Q: The target is a thioredoxin domain-containing protein from Betaproteobacteria: MSNRLMSNLLVACLCAEWCDTCRKYRPDFVALGQEFSQHRFVWIDIEDQGDLVIDIEIENFPTLLVAQGSRLLFAGTMLPHIGHLRRLLQTLDESAVPQVGELSPVELAAFHTLAAQLDRGKA

The starting nanobody, numbered sequentially, is: QVQLQESGGGLVQAGGSLRLSCAASGGTISSYVMGWFRQAPGKEREFVAASRRRGGITYYADSVRGRFTISRDNAKNTVYLEMNSLKPEDTAVYYCAAGRYLYLGRIPPGRVLFWGQGTQVTVSS

The two are predicted to dock like this:
């Protein structure tokens, strides 16, 4: 049985320009988006687009959201090495269990709202 | 514009307790990460404590953990710092602060949006 590579995922990275980790991560994130052109990669600067992420309490960077429509596949902090995100995208399939860690229902709802806003293209 | 006003500072003997208050106006604290910083004479301003907007999660500098408690009352638009087992090294001007984000358990340097005027705490031997 061949594995099916998912397509049309939303891959959003929440980061801040003042953070050295974010500045180093961004070029790798952009390059990964070119590698996975079947997905939509979105860089969100929490200072520039604060209203979009107002309900998400950021505690570390990078904070990632991976979704297919309304289905969250990953939400939370990821180690700042692009290989972790690459491996996640290479191993996701339609049967994957969401990797949302220890997020509370309120935090999960905030990520669902963000995913919905980005999916509709609303600014 | 949000304005922050501290009160409750004063002179206290070592081992004593104080409760600082920070009343906010011109905005609601529920929209911010709230925190406390302090600055001793001749030293840089240092982080003391922070409270997330939601969930009741709090963070403390190692030097005050277990002795200080930050809390907030959103209905009164006020943030508190309860200080117990006070030591002479706690002597400082204490500042209330509002920020948008936490990073590594504190409001990031230079990212405080609003500062209070400060209140003096003096702990005598």

A: All structures and binding outcomes here are computed by a model, not measured.

Q: Tell me whether V33L, L102I, L104N and P109E together affect how the binder binds the target.

A: They seem to: predicted binding weakens. The binder's V33 in CDR1 and P109 in CDR3 have no lasting target contact, while L102 grazes target I58 and E59, and L104 grazes E59 and N60. Such light contacts don't explain why the variant has no reliable pose. The starting design remains the template, meaning the best so far.

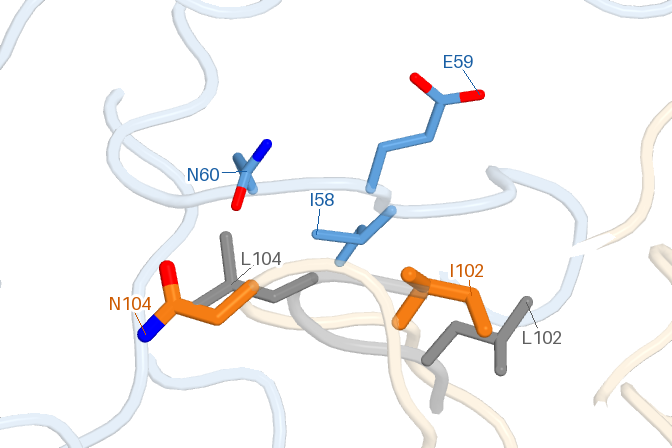
L102I and L104N near target I58, E59 and N60, with old side chains gray, new ones orange and target residues blue. Throughout, dashed lines are the polar contacts of just the one model drawn; the text counts only contacts that most of the models share.

Q: Would R52N, R53N, Y101K and L104Y make the binder better?

A: Probably not; it looks worse, and the template stays. In CDR2, R52 forms salt bridges with target E57, E59 and E107. R53 also pairs with E57 and hydrogen-bonds to the target backbone, while Y101 in CDR3 rests against target I46 and E47. With so much altered and no dependable pose, no single edit can be blamed.

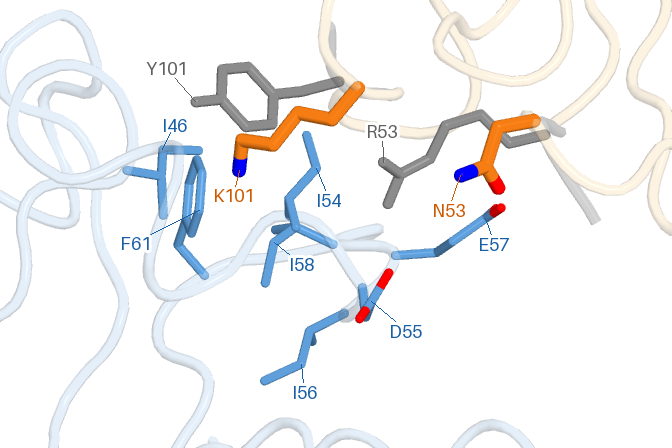
Y101K and R53N, laid onto the template's pose, near target I46, I54 to I58 and F61.

Q: Do Y59T, L102F, P108L and R111T leave binding intact?

A: No, they are predicted to impair it, so none is kept. The binder's Y59 in CDR2 hydrogen-bonds to target E59. In CDR3, P108 brushes target W18, and R111 lies against W18 while pairing with E47. Threonine lacks arginine's reach and charge, which may contribute, but the new contacts are uncertain.

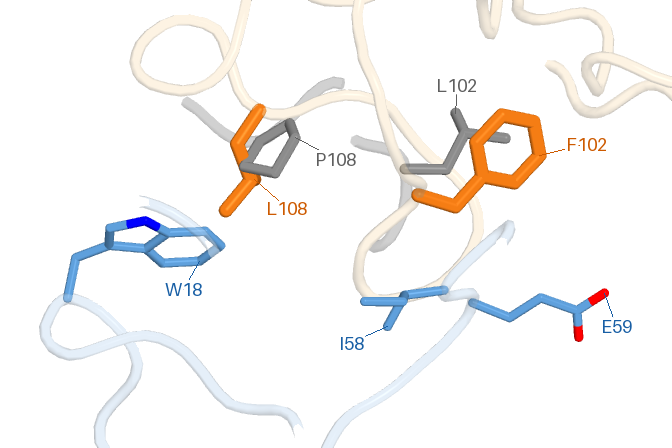
L102F and P108L near target W18, I58 and E59.

Q: Would ordering the variant with R52G, Y59K, L102M and P108Q give me a better binder than I have now?

A: No, a worse one is expected, and the template stands. Glycine removes the side chain with which R52 meets target E57, E59 and E107. The model cannot place this variant with confidence, so whether K59 pairs with target E59 is unknown.

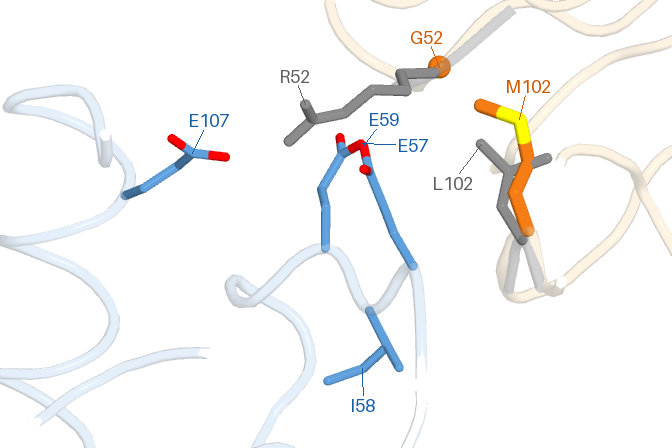
R52G and L102M, laid onto the template's pose, near target E57, I58, E59 and E107.

Q: How would Y101F and R111K change the binder's engagement with the target?

A: They weaken predicted engagement and are dropped. Phenylalanine keeps the ring that meets target I46 and E47, and lysine keeps the charge, yet no clear pose emerges. Arginine's flat guanidinium group may suit target W18 better than lysine's amine does, though this pair cannot establish that.

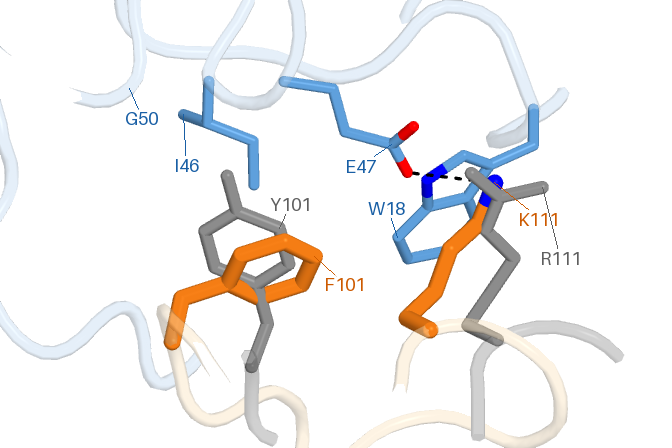
Y101F and R111K near target W18, I46, E47 and G50.

Q: Tell me whether R53N with L102K affects binding.

A: It seems to: modelled binding weakens, so neither is kept. R53 hydrogen-bonds to the backbone of target I54 and I56 and pairs with E57. Short, neutral asparagine may be unable to do the same, while K102 puts a charge where leucine brushes target I58. The pose is too uncertain to separate these possibilities.

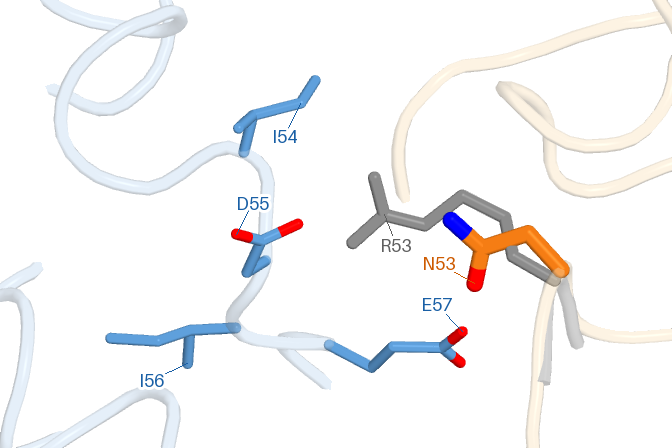
R53N, laid onto the template's pose, near target I54, D55, I56 and E57.

Q: Would R52N, R53K, R54Q and Y59G make the binder better?

A: Probably not; it looks worse, with no trustworthy pose. The binder's R54 lies against target D55 and V106 and hydrogen-bonds to the D55 backbone. These edits leave just one of CDR2's three positive charges facing an acidic loop and remove Y59's bond to target E59. That may be too much to lose at once. The template stays.

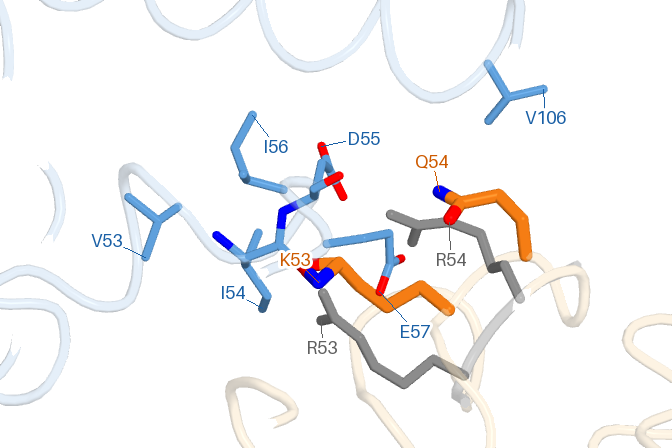
R53K and R54Q near target V53 to E57 and V106.

Q: Does L102F alone leave binding intact?

A: No, it impairs predicted binding and is not kept. Leucine only skims target I58 and E59, and the phenylalanine variant has no settled pose. The ring may be hard to accommodate in this template, but the contacts give no clear cause.

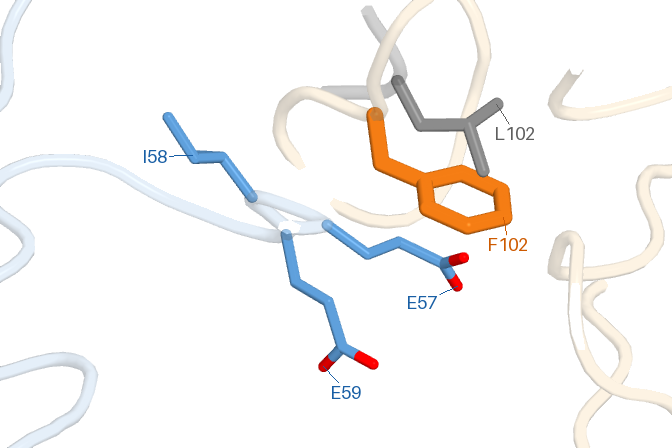
L102F near target E57, I58 and E59.

Q: Would ordering Y101F alone give me a better binder?

A: No, a predicted worse one, so tyrosine stays. Y101 sits against target I46 and E47, and removing just its hydroxyl leaves the placement uncertain. The hydroxyl therefore seems to matter, although it shows no hydrogen bond to the target in this template.

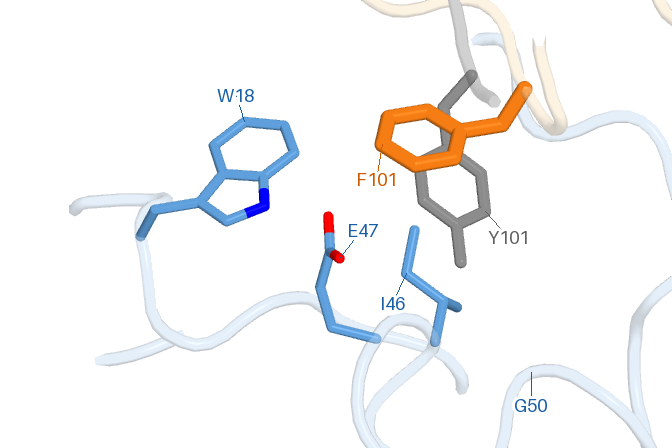
Y101F near target W18, I46, E47 and G50.

Q: How would R52S, R54H, Y103F and L104T change engagement?

A: They are predicted to weaken it, and the template holds. Serine and mostly neutral histidine take positive charge away from the target's acidic loop. Y103 in CDR3, nestled against target W18, C19, N60 and F61, also loses its hydroxyl. Without a credible pose, the cost cannot be divided among the edits.

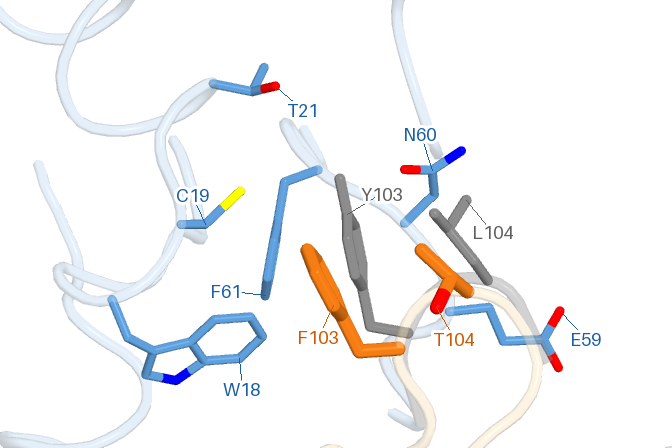
Y103F and L104T, laid onto the template's pose, near target W18, C19, T21 and E59 to F61.

Q: Tell me whether Y103F by itself affects binding.

A: It seems to: computed binding weakens, and tyrosine stays. Phenylalanine could in principle cover the same surface around target W18 and F61, yet the model finds no firm placement. The hydroxyl appears useful, for reasons the template's contacts don't reveal.

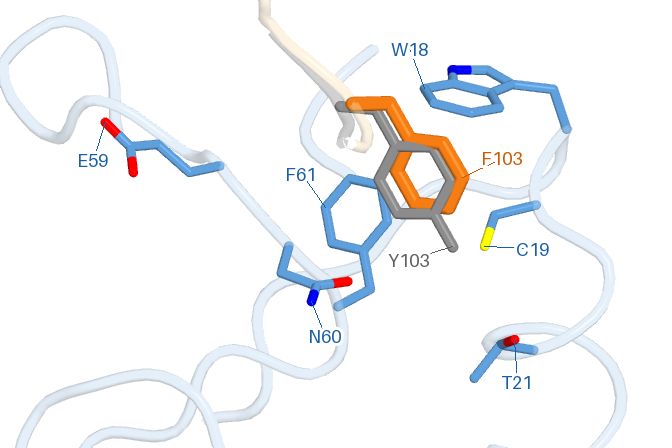
Y103F, laid onto the template's pose, near target W18, C19, T21 and E59 to F61.

Q: Would Y59F and Y101A make the binder better?

A: Probably not; it looks worse, and both are dropped. Y59F removes the hydroxyl available to target E59, and Y101A removes the ring against target I46 and E47. The pose is unreliable, but since even Y101F fares poorly, alanine there is a plausible culprit.

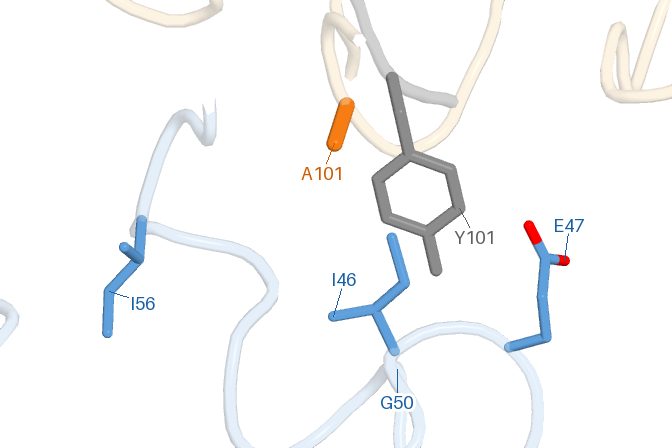
Y101A near target I46, E47, G50 and I56.

Q: Does L104N alone leave binding intact?

A: Yes, and it greatly improves predicted binding, so this variant becomes the template. Where leucine only grazes target E59 and N60, N104 hydrogen-bonds to N60 and makes a backbone-to-backbone bond with E59. A small amide seems to suit this polar edge and may help seat CDR3.

Elsewhere, the binder's Y101 gains contact with target F61 and Y103 bonds to target T21, although R53 loses its salt bridge to E57. The first variant also contains L104N, so its companion edits apparently mask the benefit.

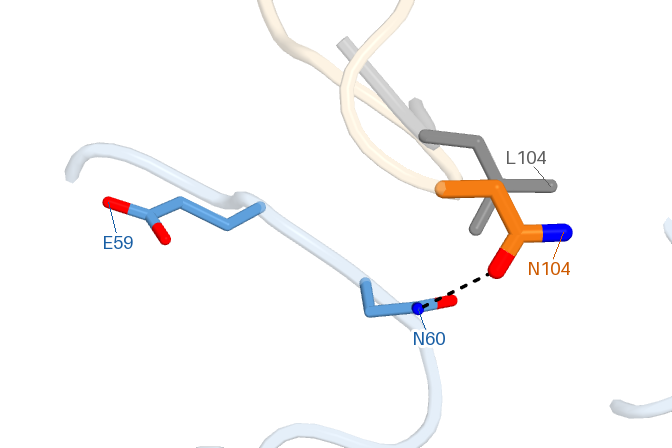
L104N near target E59 and N60.

Q: Would ordering S31K, R52N, R53K and I57T on this template give me a better binder?

A: Yes, a better one is predicted, and all four carry forward. In CDR1, S31 has no lasting contact, whereas K31 lies against target I54 and forms a salt bridge with D55. N52 gives up arginine's salt bridges but still touches target E57 and hydrogen-bonds to E59. K53 bonds to the backbone of target I54 and I56, where arginine in the template uses I54 and D55, and it rests against E57.

The binder's T57 in CDR2 brushes target E59, a contact isoleucine lacks. R54 gains contact with target E57, and Y103 loses its bond to T21. Positive charge may be better distributed now, but no edit earns the credit alone. R52N and R53K also appear in an earlier, weaker variant, so their surroundings seem to matter.

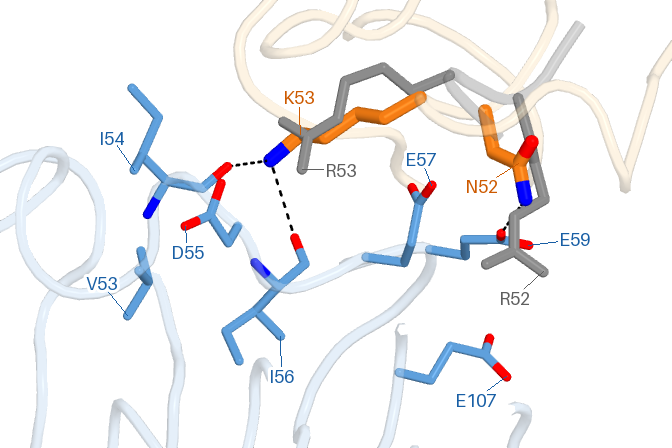
R53K and R52N near target V53 to E57, E59 and E107.

Q: How would L102Y change engagement?

A: It weakens predicted engagement sharply, and the template stays. L102 now makes a backbone-to-backbone hydrogen bond with target I58, but the tyrosine variant has no convincing pose. Its ring or hydroxyl may disturb that close approach, though the contacts cannot say how.

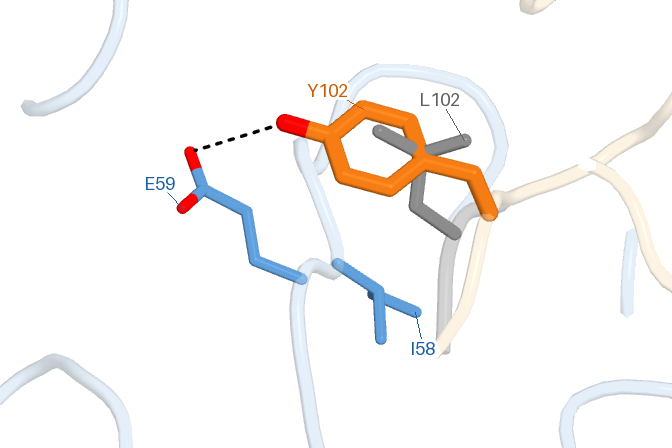
L102Y near target I58 and E59.

Q: Tell me whether Y59P with L102F affects binding.

A: It seems to: predicted binding improves, and this becomes the template. Proline gives up Y59's hydrogen bond to target E59 and has no lasting target contact. F102 keeps the backbone bond to target I58 and adds contact with E59. The binder's N104 trades its backbone bond with E59 for one with N60.

L102F alone hurts the starting design, so its fit seems to depend on context. Removing Y59 might make room around target E59, or the edits already adopted might prepare the site. Neither edit is isolated on this template.

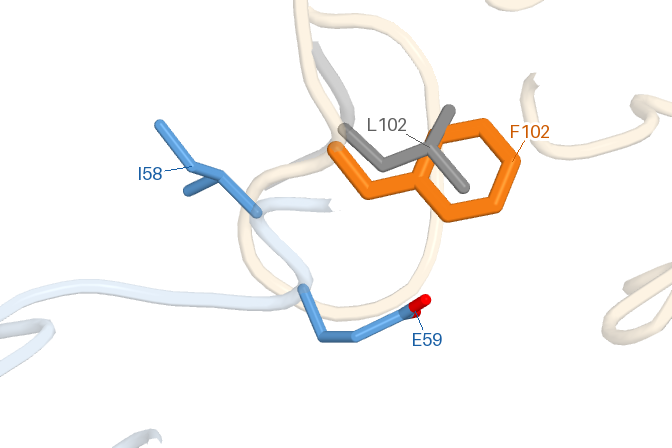
L102F near target I58 and E59.

Q: Which design is best overall?

A: The one carrying S31K, R52N, R53K, I57T, Y59P, L102F and L104N. It has a confidently modelled interface and is predicted to bind far better than the start.

Its sequence is: QVQLQESGGGLVQAGGSLRLSCAASGGTISKYVMGWFRQAPGKEREFVAASNKRGGTTPYADSVRGRFTISRDNAKNTVYLEMNSLKPEDTAVYYCAAGRYFYNGRIPPGRVLFWGQGTQVTVSS

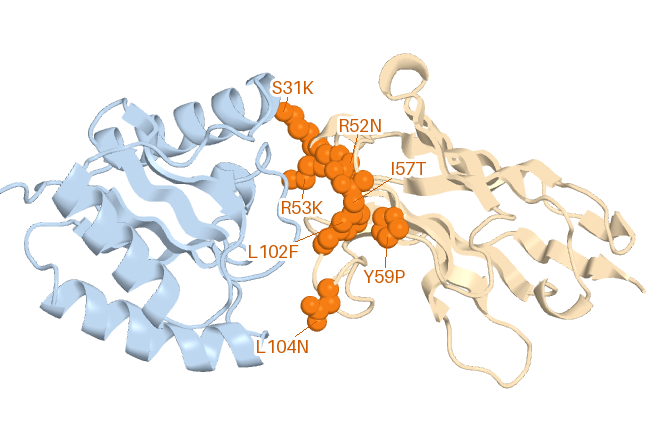
The whole final complex, with the target pale blue, the binder pale orange and side chains that differ from the start as orange spheres.

Q: What does this target want from a binder?

A: The predictions favor a binder that follows the target's acidic loop from I54 to F61 and covers the patch around W18. Along the loop, they favor long, positive side chains: K31 pairing with target D55, K53 bonding to the backbone, and R54 pairing with E57. Small amides suit the polar contacts, with N52 at target E59 and N104 at N60. The latter is the clearest single gain.

At the patch, they favor tyrosines at binder positions 101 and 103, both touching target W18 and F61, with Y101 also hydrogen-bonding to W18 and E47. The binder's P108 and R111 rest against W18 too. Position 102 bonds to target I58 through its backbone and suits leucine or, in the final setting with P59, phenylalanine.

The predictions disfavor phenylalanine at 101 or 103, at least in the starting design, and tyrosine at 102. They also suggest caution about stripping positive charge from CDR2 without supplying it nearby.